A phenylalanine on one of the target's helices was the most distinctive residue of this site, lying against both helices of the starting binder. The target was a polymerase beta nucleotidyltransferase domain-containing protein from the Patescibacteria group, and the design was a 63-residue minibinder.

Target sequence: MKSTDIIIEQLKKTKPQAIILFGSAARGEMGKDSDFDLLVIQETKKDYFDRVREVRAEIRANVPLDIIVLTPKEARELPKKNSFFAQILKEGKLLYGRI

Starting binder: NEEGEEEEEEKRERLREYIRFLKVLIRILKFILNNPGASPEEIIDILKLIIKAIKKIIEVLNQ

Predicted complex (target, then binder):
Amino acid sequence: MKSTDIIIEQLKKTKPQAIILFGSAARGEMGKDSDFDLLVIQETKKDYFDRVREVRAEIRANVPLDIIVLTPKEARELPKKNSFFAQILKEGKLLYGRI
Amino acid sequence: NEEGEEEEEEKRERLREYIRFLKVLIRILKFILNNPGASPEEIIDILKLIIKAIKKIIEVLNQ
């Protein structure tokens, strides 16, 4: 079982709509010390600063992770206005759920 | 005492979380700055979030 599979199983506890891998891992360019970059799409009323805390609390793995959490509305709207999020949708790999 | 130690650990955990988020925001800024199609509005928006993250870190340090 890959370490990403373990992380996805743990993240399902927050009931995400989707989980997208991005960054160097999605491009196939990971080095030994690279972080896994995850975009988690789920409904939440929390602001950006507090969302990751809840999601990260469910993860028991000791792998370096960068996590971004967006609502479904933000995931549809931000790529239209923000080139970083547009690139995530262009290069990202859907690991779970639906965009 | 245990109560004081728990409060210090909670502060350290909050600090670590804000620093991780600041790292993400700086990464987004770096991407936008290297993108020739990025708008000034994109840059201003991410800078505002970076400033907010720094303010949260300062608040934790002053507790």

That phenylalanine, target F49, formed an aromatic patch with Y48, close to the basic R53 and R56. The site also included the acidic strand residues D37 and D66, and a helix bearing S83, F84 and Q87. Every structure and outcome here was computed, not measured in a laboratory. Each variant was made from, and compared with, the working design, meaning the best one up to that point.

## Variant 1: E42H

E42H, in the binder's second helix, was predicted to bind worse and was dropped. The glutamate had touched target N82 and hydrogen-bonded to the side chain and backbone of S83. Histidine bonded to the backbone of target K81 instead, and binder N35 also lost its bond to S83. New contacts elsewhere, including a salt bridge from binder K52 to target D47, apparently could not make up for releasing S83.

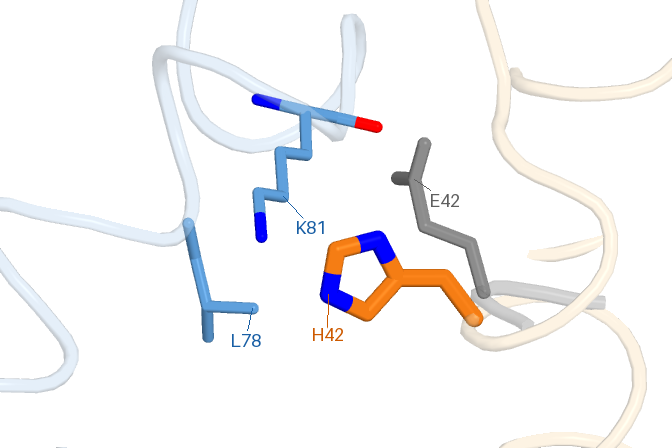
E42H near target L78 and K81, with the old binder laid onto the new pose, the old side chain gray, the new one orange and target residues blue. These views use one predicted model apiece and draw its polar contacts as dashes; the discussion ignores those that don't recur across predictions.

## Variant 2: E17W

With E17W, in the first helix, the modelled interface deteriorated, so E17 stayed. Tryptophan kept the contact with target R53 and reached R56, while binder R20 left R56 for a hydrogen bond to the backbone of target L65. An acidic side chain probably suited these arginines better than a large neutral ring.

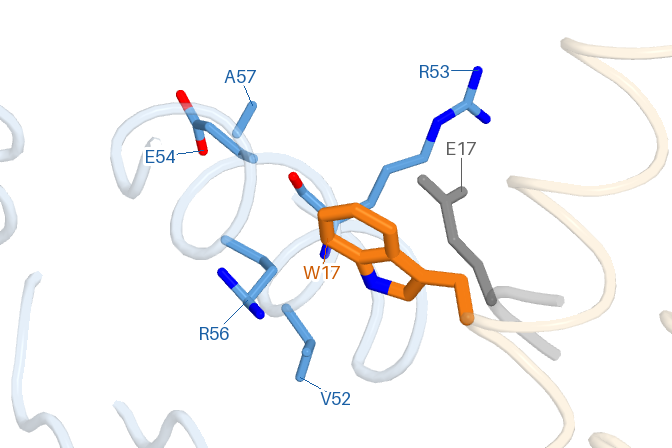
E17W beside target V52, R53 and R56.

## Variant 3: F31Y

F31Y, late in the first helix, was predicted to be harmless but offered no gain and was not kept. Both rings rested against target S83, F84 and Q87, and the tyrosine added a hydrogen bond to Q87. Such a bond may be worth little when it merely replaces bonds to water.

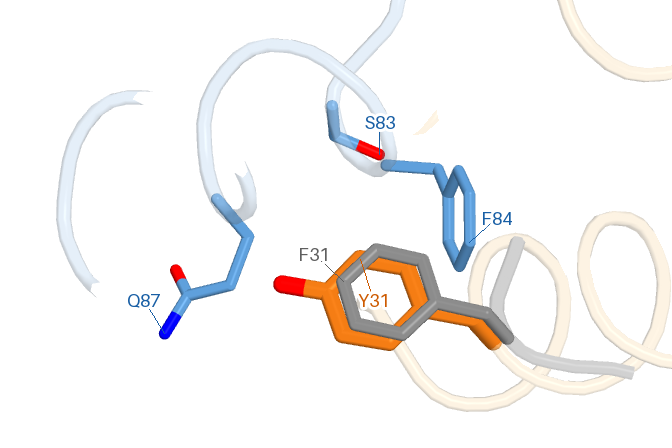
F31Y with target S83, F84 and Q87.

## Variant 4: R27Y

R27Y, a turn earlier, was predicted to diminish binding and was set aside. Arginine had formed salt bridges with target D37 and D66, whereas tyrosine leaned on target F84. The aromatic contact seemed a poor exchange for a positive charge beside the aspartates.

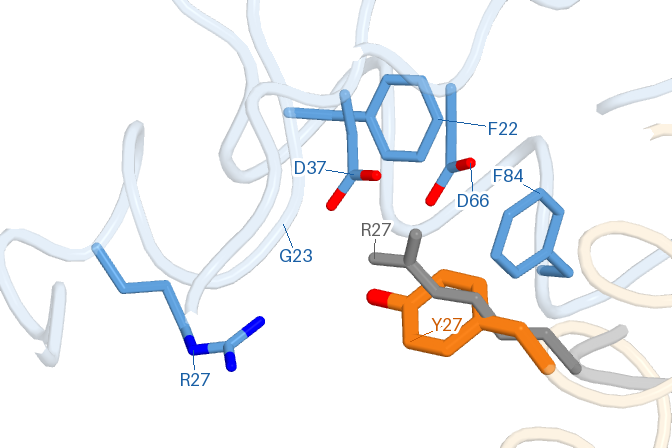
Binder edit R27Y among target F22, D37, D66 and F84.

## Variant 5: F21H

F21H, in the first helix, came out level in the prediction, leaving the working design unchanged. Histidine lay against target Y48 and F49, as phenylalanine had, and hydrogen-bonded to Y48. Binder Y18 gained a bond to target D50, and binder L25 reached F49. The contacts did not explain why these additions brought no advantage.

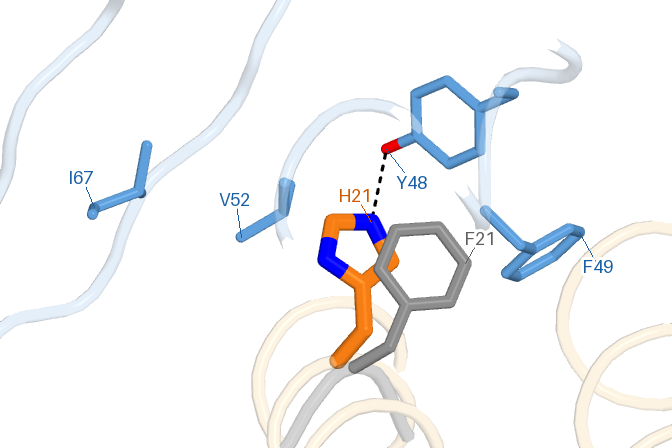
F21H beside target Y48, F49 and V52.

## Variant 6: V24T

V24T, also in the first helix, left predicted binding about the same and was not adopted. Valine had touched target D66 and I68. Threonine, similar in shape, kept the I68 contact and hydrogen-bonded to D66, perhaps only repaying the cost of stripping water from its hydroxyl.

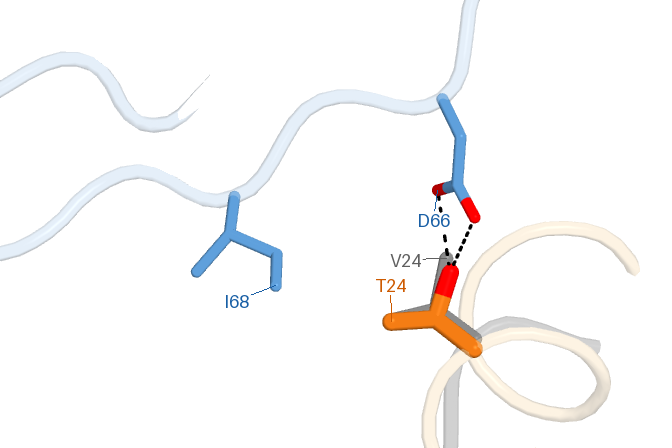
V24T with target D66 and I68.

## Variant 7: F31V

F31V came out behind in the prediction, and F31 remained. The ring had spanned target S83, F84 and Q87, but valine reached only F84. Together with the tolerated tyrosine, this suggested that the position needed a broad side chain to cover the target helix.

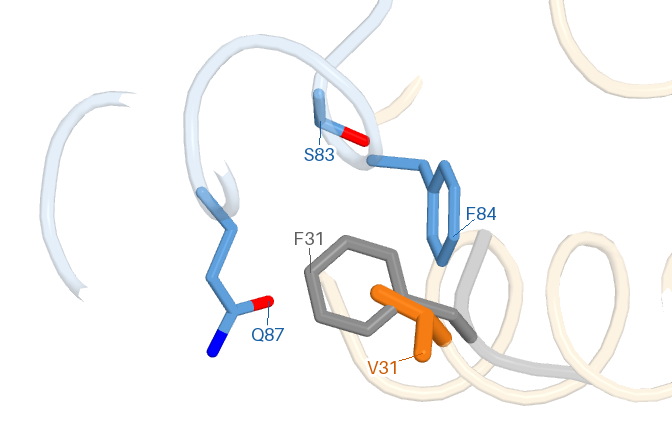
F31V facing target S83, F84 and Q87.

## Variant 8: F21Q

F21Q was predicted to boost binding and became the working design. Glutamine gave up the ring's contact with target Y48, stayed against F49, reached V52 and hydrogen-bonded to the F49 backbone. Binder L25 also met F49, but it had done so with histidine at 21 to no benefit. The backbone bond, made by a flexible amide, was therefore a likelier source of the gain.

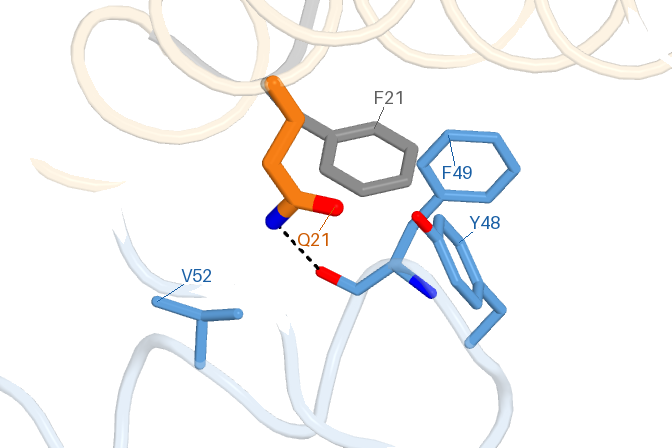
F21Q among target Y48, F49 and V52.

## Variant 9: L25F

L25F, in the first helix, made no appreciable difference to predicted binding, so L25 was retained. Leucine had touched target F49, and phenylalanine added Y48. Binder Q21 gained hydrogen bonds to target Y48 and the I67 backbone, but binder L49 lost touch with target F49. The gains and the loss may have cancelled.

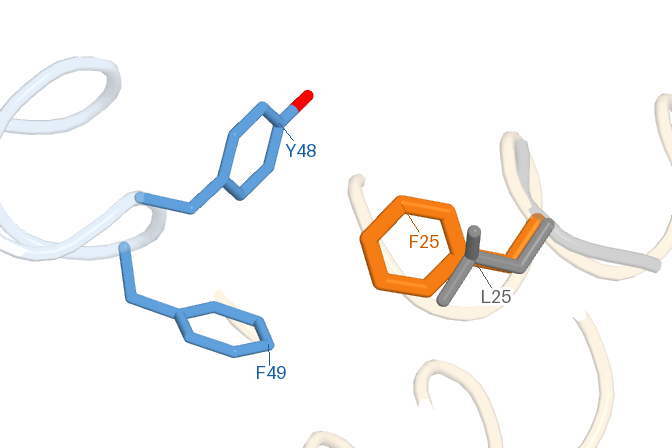
L25F beside target Y48 and F49.

## Variant 10: L49M

With L49M, in the binder's second helix, the modelled interface improved, and the edit joined F21Q in the working design. Leucine had contacted only target F49, whereas methionine lay against Y48 too. Binder I28 also reached target F85. The longer, unbranched chain, whose sulfur interacts well with aromatic rings, plausibly fitted the patch more closely.

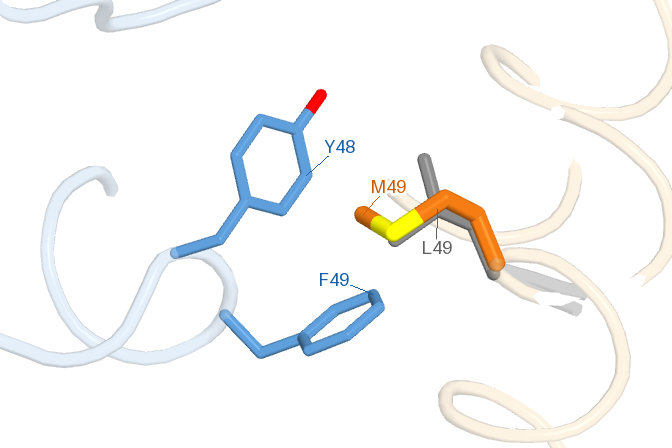
Binder edit L49M with target Y48 and F49.

## Variant 11: Q21L

Q21L was predicted to bind far worse and was discarded. Leucine still touched target F49 and V52 but could not hydrogen-bond to the F49 backbone. Binder I28 lost target F85, and the salt bridge from binder K56 to target D47 disappeared. Since the local nonpolar contacts survived, the large drop strengthened the inference that the backbone bond helped to seat the binder.

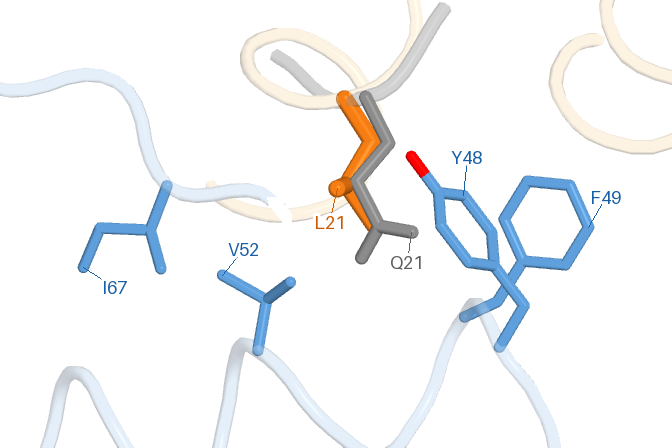
Q21L near target Y48, F49, V52 and I67.

## Variant 12: Y18D

Y18D, in the first helix, was predicted to be harmful, and Y18 stayed. Tyrosine had rested on target F49 and hydrogen-bonded to D50, while aspartate formed a salt bridge with R53 instead. Binder Q21 traded its bond to the F49 backbone for bonds to target Y48 and the I67 backbone, and binder I28 lost target F85. The tyrosine may thus have helped to position Q21 as well as making its own contacts.

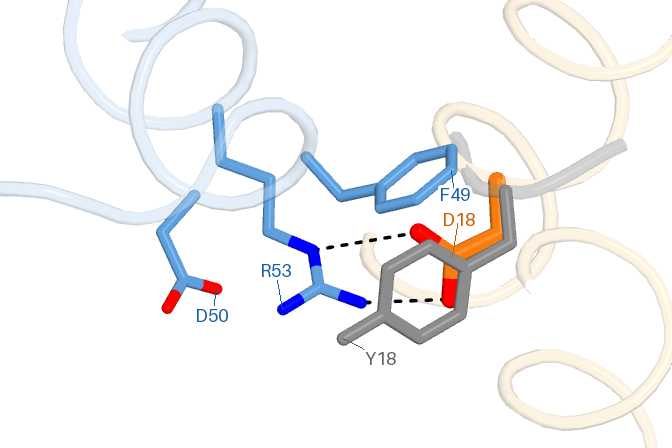
Y18D with target F49, D50 and R53.

## Variant 13: V24L

V24L was predicted to be neutral and was not carried forward. Leucine touched target D66 and I68 just as valine had, although binder Q21 slipped from target V52 and binder I28 from target F85. As with threonine, position 24 appeared to accept a modest change without rewarding it.

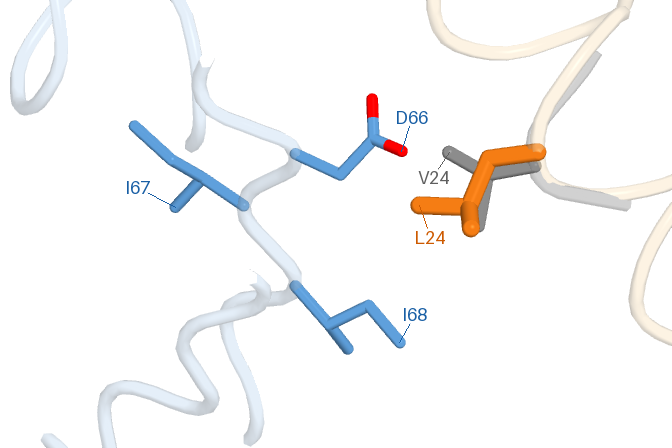
V24L beside target D66, I67 and I68.

## Variant 14: M49V

M49V came out behind in the prediction, so methionine was kept. Valine held on to target F49 but no longer reached Y48. Of leucine, valine and methionine, only the last touched both rings, which suggested that reach mattered here beyond simple hydrophobicity.

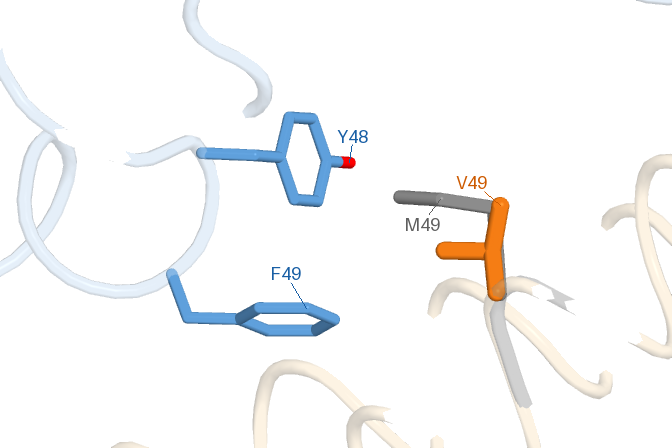
Binder edit M49V facing target Y48 and F49.

## Variant 15: E17Q

E17Q was predicted to diminish binding and was dropped. In the working design, the glutamate lay against target V52 and R53 and formed a salt bridge with R56. Glutamine retained only the R53 contact, and binder I28 lost target F85. Because glutamine is nearly the same size, this result and that of E17W both pointed to the negative charge.

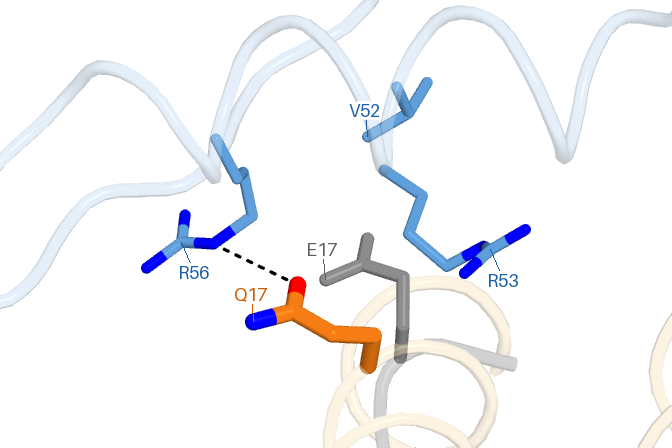
E17Q with target V52, R53 and R56.

## Variant 16: K52I

K52I, in the second helix, was predicted to be harmless, and with nothing gained K52 remained. Both side chains touched target F49. The hydrocarbon stem of lysine probably already supplied the nonpolar surface that isoleucine offered.

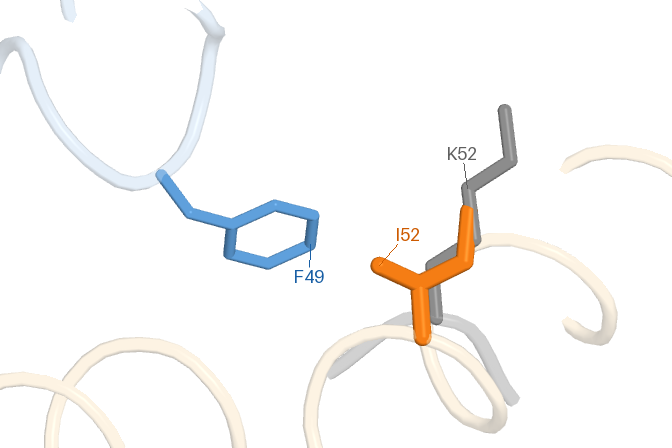
Binder edit K52I beside target F49.

## The final design and the target's preferences

The best design overall was F21Q+L49M, which was predicted to bind far better than the starting binder, with a confidently modelled interface.

Final binder: NEEGEEEEEEKRERLREYIRQLKVLIRILKFILNNPGASPEEIIDILKMIIKAIKKIIEVLNQ

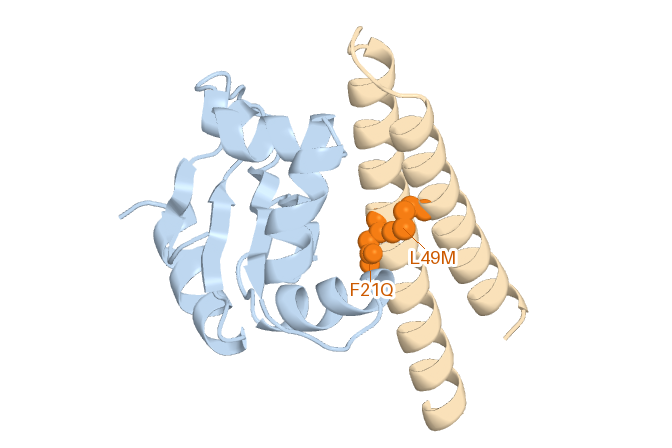
The whole final complex, with the target pale blue, the binder pale orange and the side chains changed by F21Q+L49M as orange spheres.

The predictions favored a binder that surrounded target F49 and also engaged its backbone. On the binder, that meant glutamine at 21 for the backbone hydrogen bond, a long, flexible methionine at 49 to span target Y48 and F49, and tyrosine at 18 to meet target F49 and D50. Around this core they favored complementary charges, with binder E17 facing the target's arginines and binder R27 facing target D37 and D66. At the target helix bearing S83, they favored an aromatic ring at binder position 31 and a hydrogen-bonding glutamate at 42.

Binder positions 24, 25 and 52 tolerated the substitutions tried. The edits to avoid, by these predictions, were those that removed a paired charge, shortened a side chain spanning several target residues, or gave up the hydrogen bonds to target S83 or the F49 backbone.